Client: The target is phosphoribosylformylglycinamidine synthase subunit PurQ: MKFAVIQFPGSNCDLDMLHAIRDSLGEEAEYIWHAETSLAGFDAVLLPGGFSYGDYLRTGAIAKFSSIMPEVLRFAEMGKPVLGVCNGFQILTEIGLLPGALIRNNNLHFICKTVPLRVANASTMFTELYEEGEIIQVPVAHGEGNYYCDDETLLKLKENNQIVFTYDSVNPNGSRADIAGIVNERGNVLGMMPHPERAVEEIIGGTDGLRLFESVVKAWKEEQVNA

The starting nanobody, numbered sequentially like the target, is: EVQLVESGGGTVQPGGSLRLSCEVSGTIRRIYRMGWDRQAPGKQRELVATISSNGRINYADSVKGRFAISRDKDKNTVYLEMNNLKPEDTAVYYCDVRYVLPGGMGQERSWGQGTQVTVSS

This is the structural model for those sequences.
Amino acid sequence: MKFAVIQFPGSNCDLDMLHAIRDSLGEEAEYIWHAETSLAGFDAVLLPGGFSYGDYLRTGAIAKFSSIMPEVLRFAEMGKPVLGVCNGFQILTEIGLLPGALIRNNNLHFICKTVPLRVANASTMFTELYEEGEIIQVPVAHGEGNYYCDDETLLKLKENNQIVFTYDSVNPNGSRADIAGIVNERGNVLGMMPHPERAVEEIIGGTDGLRLFESVVKAWKEEQVNA
Amino acid sequence: EVQLVESGGGTVQPGGSLRLSCEVSGTIRRIYRMGWDRQAPGKQRELVATISSNGRINYADSVKGRFAISRDKDKNTVYLEMNNLKPEDTAVYYCDVRYVLPGGMGQERSWGQGTQVTVSS
């Protein structure tokens, strides 16, 4: 399986994402600069985070003006996997692939720690290898990770089983309904604030994020058998 | 296309039992989840029970210990065994399936036409 890792100006997590795919997952990955116009030959799109601290406005500008975004939208429409992590999740909300918004943490501080997440939905291409209700340990690193949506949107997310990860026991940023990660209605676009690419090796944060990427590969292999 | 055929509804006295079934047919690459929703008159539709492709089962609190969901993988059929039925269980019950069509990885969701369950003394 071949993953496109989108590179944004000032991103620091693109290397973690590439390493997670190539070295921990054992699949193909290549960098695609955000100003390029084609994702031809790729099976999945990864939008990494790790932009400069407090750079929420630059993320919005990147989402509006990056030449690769029409291809990201096309991948989502085709039912192909799209993952946005941290600033990548913010980009997915800005381009309209996911509902809601990311705002400043309710304590107004940057947070960098490993947190417990609950797997709220294990019936997606991203979570099939997890057990529903399972508690996993995944790193967070953000100042604007507070997920917000209105009451109508929250009701729809719950009714459609679009809430995939929730913060367990402690909400580090004030995200509504403890939401840590959501999918679109078809379950092929995932946005999450915790960094699964930093939880793929036991020495560096455990392996609780690896099963997310393995789930995607498993689902892709099953589609190839029927293609 | 994909078709959901429900059966097993009816009228029963309080404390009685019914078994619902739903057969899923059509060209489907994968079923992610099968389940049952219900809608009582004047109320919103609610999830009753689900069974995932990996066999994980979930129940609404109101039916735990009384209802049992199961499936037959060979026939793409989901069952709901409803025991110790109460007047509050009176509703239209809908088969609720999440699946993937050939040629994509995105999930689709379909509901059956519904089957009436009436619990009356």

Consultant: All structures and binding effects here are predictions from computer-generated interfaces, not measurements.

Client: What does R30S/R56S do to the nanobody?

Consultant: It brings a large predicted loss, with no reliable pose. The serines cannot replace the salt bridges from R30 to the target's E128 and E222, or from R56 to its E131. This acidic surface probably favors positive partners.

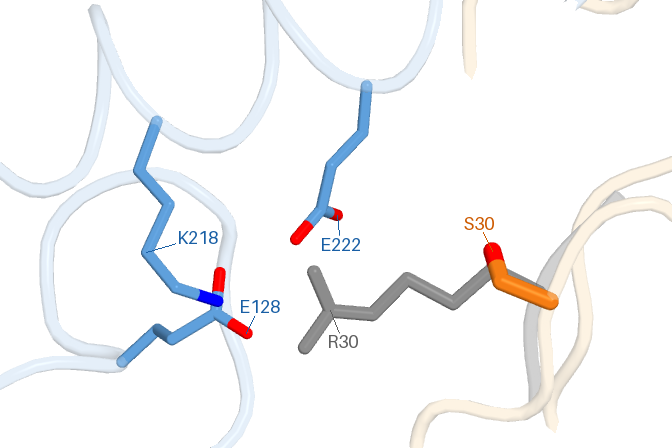
R30S is overlaid on the earlier pose, with the old side chain gray, the new one orange and target E128, K218 and E222 blue. In every panel, a dashed line is a polar contact in that particular model; the text counts only contacts that most of the models share.

Client: How about R30K/N58Q?

Consultant: That mutant comes out far ahead in the prediction and becomes the current lead. K30 keeps the salt bridges to target E128 and E222, still near the like-charged K218, and Q58 hydrogen-bonds to target E132 as N58 did. These unchanged contacts don't explain the gain.

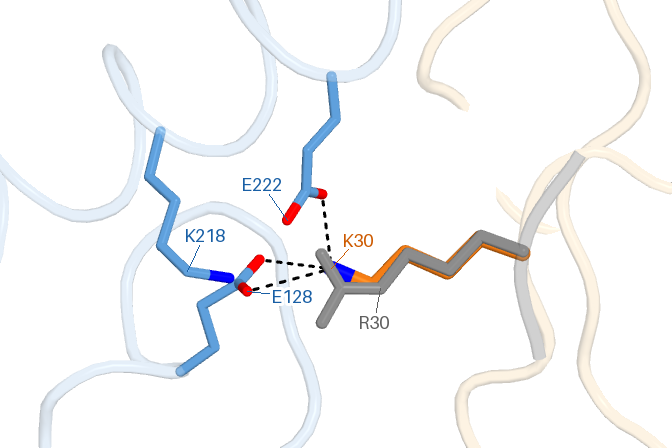
R30K is shown beside target E128, K218 and E222.

Client: And K30R/G104F?

Consultant: It ranks worse than the current lead. F104 rests against target M78, which glycine only grazed, while R30 makes the same bridges as lysine. That fits a preference for lysine at 30, though the phenylalanine could also be responsible.

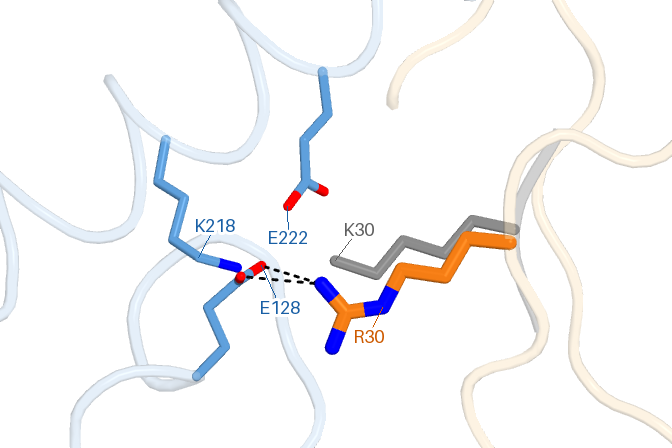
K30R appears with target E128, K218 and E222.

Client: What happens with S53N/N54K/Q107M?

Consultant: The modelled interface improves, making this the current lead. In CDR2, where positions 53 and 54 had little contact, N53 hydrogen-bonds to target S123 and K54 to the backbone of target A122, E128 and Y130. Lysine's amine suits backbone carbonyls, a plausible but unisolated contribution. M107 gives up glutamine's bond to target S123 but keeps the backbone pairing with target R186. Elsewhere, R29 gains a bridge to target E222, while the binder's Q58 and R109 lose hydrogen bonds.

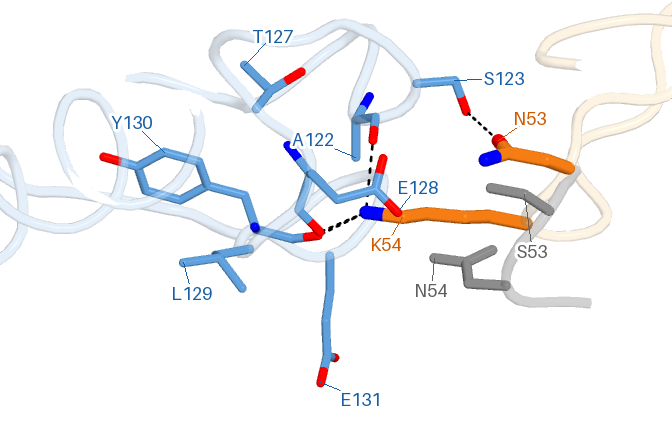
N54K and S53N are drawn with target residues including A122, S123, E128 and Y130.

Client: How does K30H/E108A fare?

Consultant: It ranks far worse and has no dependable pose. Histidine is mostly neutral, a poor substitute for K30 between target E128 and E222, and alanine cannot make E108's salt bridge to target R186. Either loss could matter.

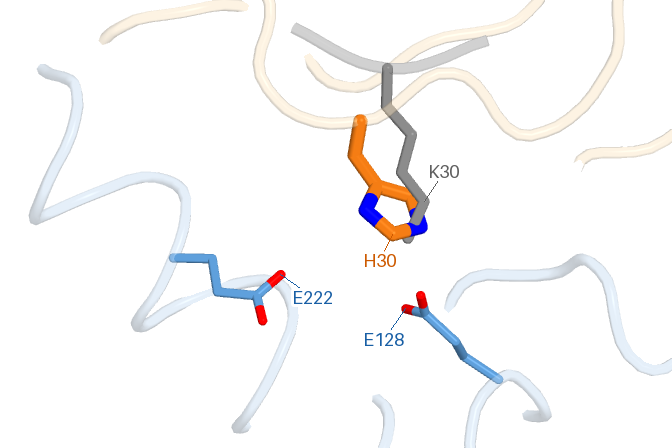
K30H is shown near target E128 and E222.

Client: What about Y32K/K54F/R98A?

Consultant: The modelled interaction gets much weaker, and the binder's placement is uncertain. The substitutions remove Y32's ring from target S123 and T124, K54's hydrogen-bonding amine, and R98's bond to the backbone of target E185. Their effects can't be separated.

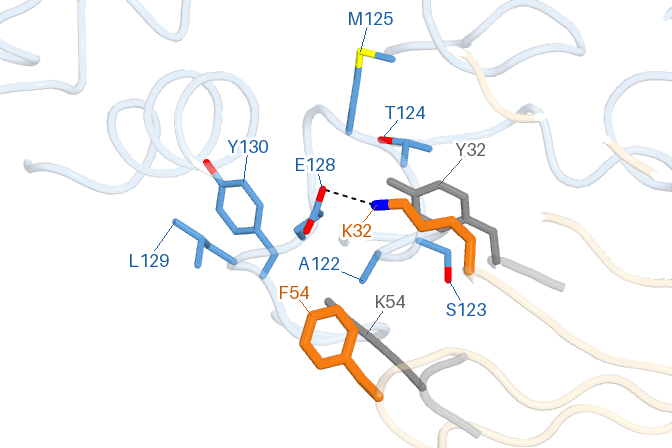
K54F and Y32K appear with target residues including A122, S123, T124 and E128.

Client: And Y32Q/R98H?

Consultant: This comes out behind in the prediction. Q32 trades tyrosine's packing for a hydrogen bond to the target's S123 backbone, and the shorter H98 loses target E185 without finding a steady partner. K30 also loses its bridge to target E222. New bonds from R33 and R56 to target N160 and N161 apparently don't compensate.

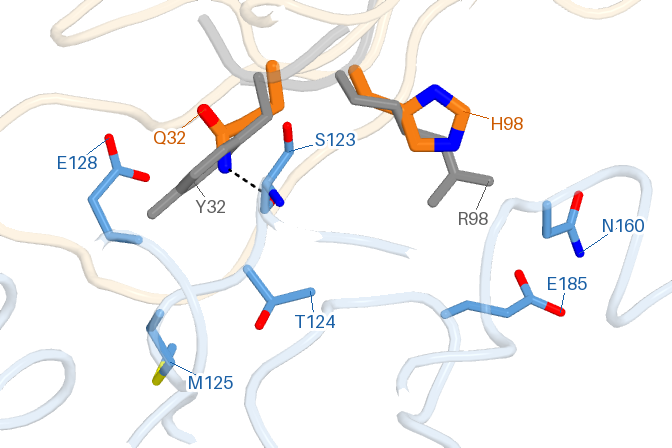
Y32Q and R98H are drawn with target residues including S123, T124, N160 and E185.

Client: What does R56K/M105P give?

Consultant: A large predicted loss. M105 in CDR3 nestles among target P81, M125, A219, W220 and E223, a largely hydrophobic pocket. Proline touches only the target's K80, P81 and E223, suggesting it cannot fill that space. However, salt bridges from position 56 to target E132 and from R29 to target E222 vanish too.

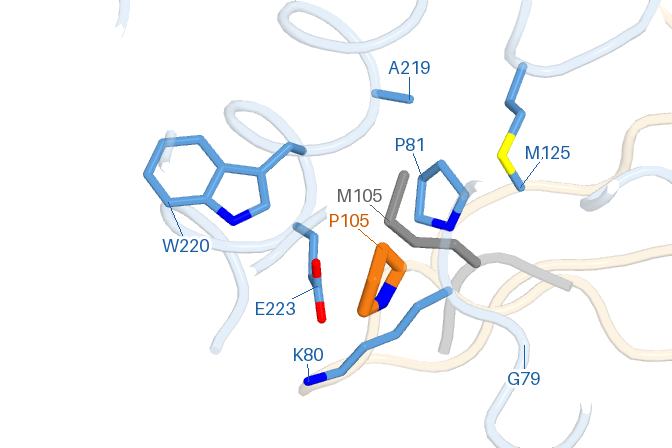
M105P is shown among target residues including K80, P81, M125 and W220.

Client: How about R33S/R98Y/E108Y?

Consultant: The modelled interface deteriorates sharply, leaving no trustworthy pose. R33 only brushed target N161, so I suspect the loss of R98's bond to target E185 or E108's bridge to target R186, or the bulk of two tyrosines.

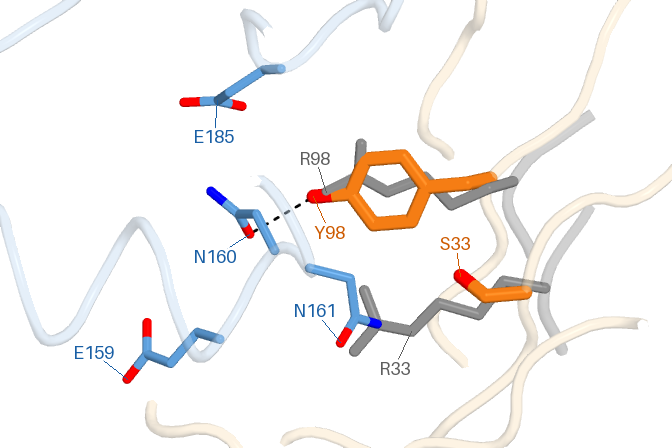
R98Y and R33S appear with target E159, N160, N161 and E185.

Client: And Y32K/K54I/M105L?

Consultant: It falls far behind in the prediction, and the binder docks differently. K32 leaves tyrosine's site to bond to the backbone of target A122 and E128, formerly K54's partners, while I54 lies against target L129 and E131. L105 sits outside the methionine's pocket, by target N121 and N161. With the whole pose shifted, no single substitution can be blamed.

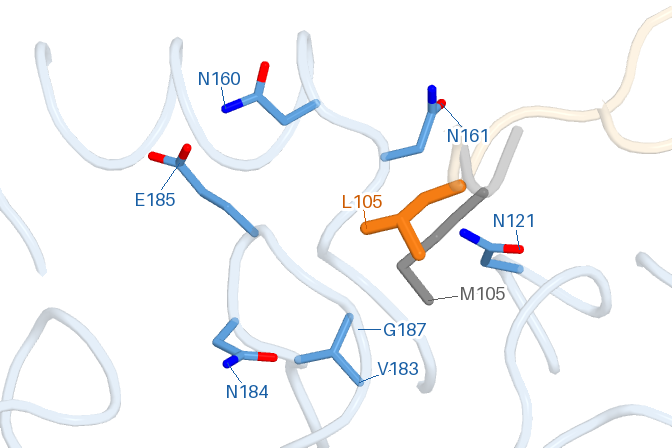
M105L is shown with the old binder overlaid on the new pose, near target residues including N121 and N161.

Client: What happens with K30L/S52G?

Consultant: The mutant ranks far worse, with no convincing pose. S52 hardly met target S123, whereas K30 bridged two target glutamates. Putting a hydrocarbon beside those charges seems the likelier cause, though glycine may also loosen CDR2.

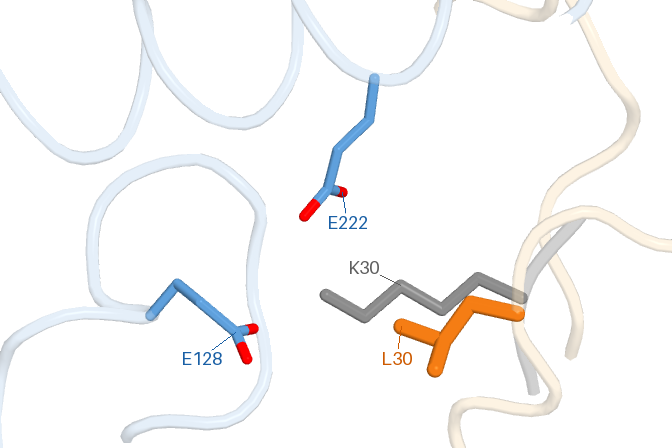
K30L is overlaid on the earlier pose beside target E128 and E222.

Client: What about R29S/K30I/G106I?

Consultant: The predicted loss is large, and the pose is unresolved. Both of CDR1's bridges to target E222 are removed, along with K30's to target E128. Isoleucine might also disturb the backbone pairing of G106 with target G79.

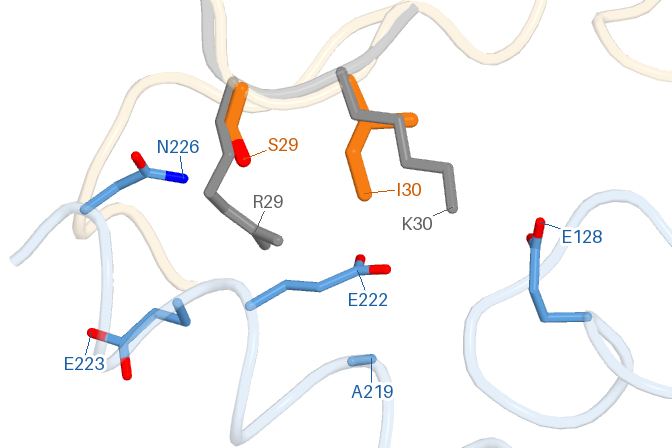
R29S and K30I are overlaid on the earlier pose near target residues including E128, E222 and E223.

Client: How does G103K/M105V do?

Consultant: The modelled interaction becomes far weaker, without a reliable pose. Short, branched valine probably cannot reach as far into the target's pocket as methionine. G103 only skimmed target E223, but replacing it could restrict the loop's shape.

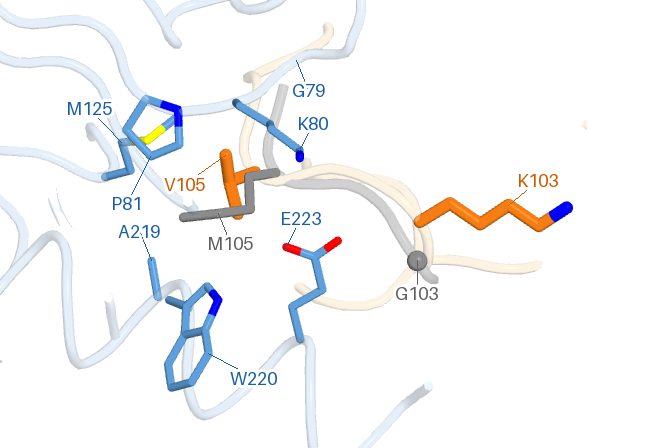
M105V and G103K appear with target residues including P81, M125, W220 and E223.

Client: And R29L/R98Q?

Consultant: It comes out far behind in the prediction. L29 still lies against target E223 and N226 but loses the bridge to E222, suggesting that packing alone is insufficient there. Q98 keeps the backbone bond to target E185 and adds one to R186. CDR3 also rearranges, which may contribute: M107's backbone leaves target R186 and takes over G106's pairing with target G79.

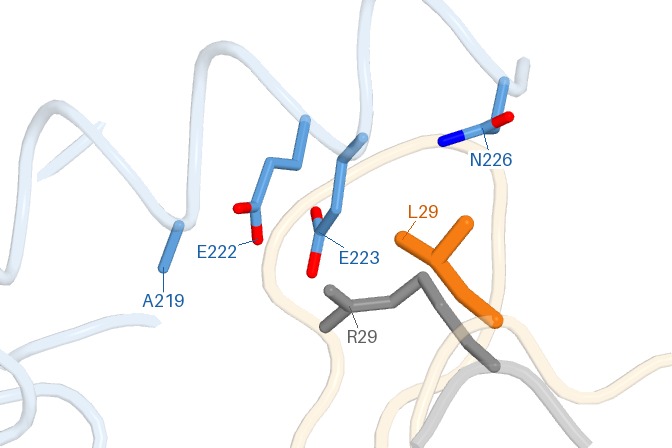
R29L is drawn with target A219, E222, E223 and N226.

Client: What does Y32R/R33I do?

Consultant: It gives a predicted gain and becomes the current lead. R32 keeps tyrosine's packing against target S123 and T124, adding a bond to the S123 backbone and a salt bridge to target E128. I33 settles against target N161, which arginine scarcely reached. S52 and R56 also gain hydrogen bonds to target S123 and A120, respectively. Either substitution could supply the benefit.

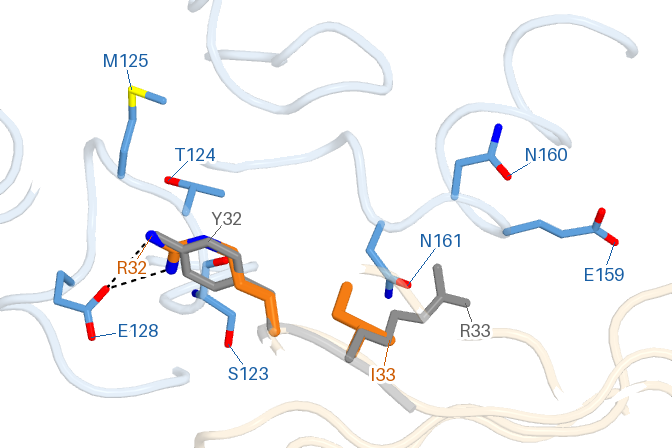
Y32R and R33I are shown with target residues including S123, T124, E128 and N161.

Client: Which design is best overall?

Consultant: The one carrying R30K/Y32R/R33I/S53N/N54K/N58Q/Q107M, which ranks far better than the start and has a confidently predicted interface.

Its sequence is: EVQLVESGGGTVQPGGSLRLSCEVSGTIRKIRIMGWDRQAPGKQRELVATISNKGRIQYADSVKGRFAISRDKDKNTVYLEMNNLKPEDTAVYYCDVRYVLPGGMGMERSWGQGTQVTVSS

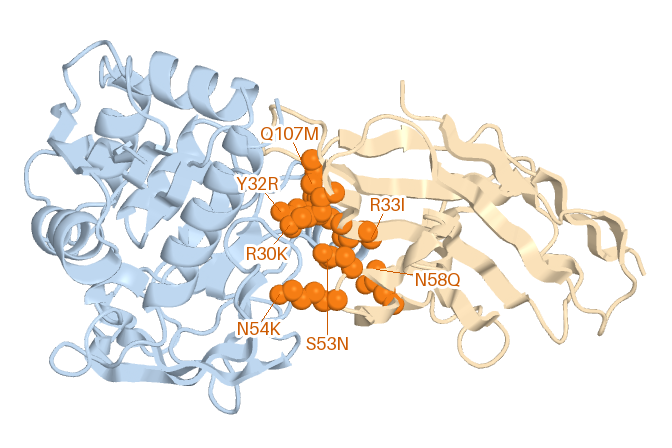
The whole final complex shows the target in pale blue and the binder in pale orange, with side chains that differ from the start as orange spheres.

Client: So what does this target want from a binder?

Consultant: The predictions favor positive side chains in CDR1 facing the target's E128 and E222: arginine at 29, lysine at 30 and arginine at 32, alongside isoleucine at 33. Charge alone may not suffice, since both mutants containing Y32K rank far worse, though both also lose K54. In CDR2, they favor hydrogen-bond donors, N53 for target S123 and K54 for the nearby target backbone. In CDR3, they favor long, flexible M105 in the hydrophobic pocket, R98 bonding to target N160 and N161, E108 opposite target R186, and backbone pairing through G106 and M107.

They disfavor neutral residues at binder positions 29, 30 and 108, hydrophobic ones at 54, and replacing R98 or M105. Every mutant combines substitutions, so each of these preferences remains an inference.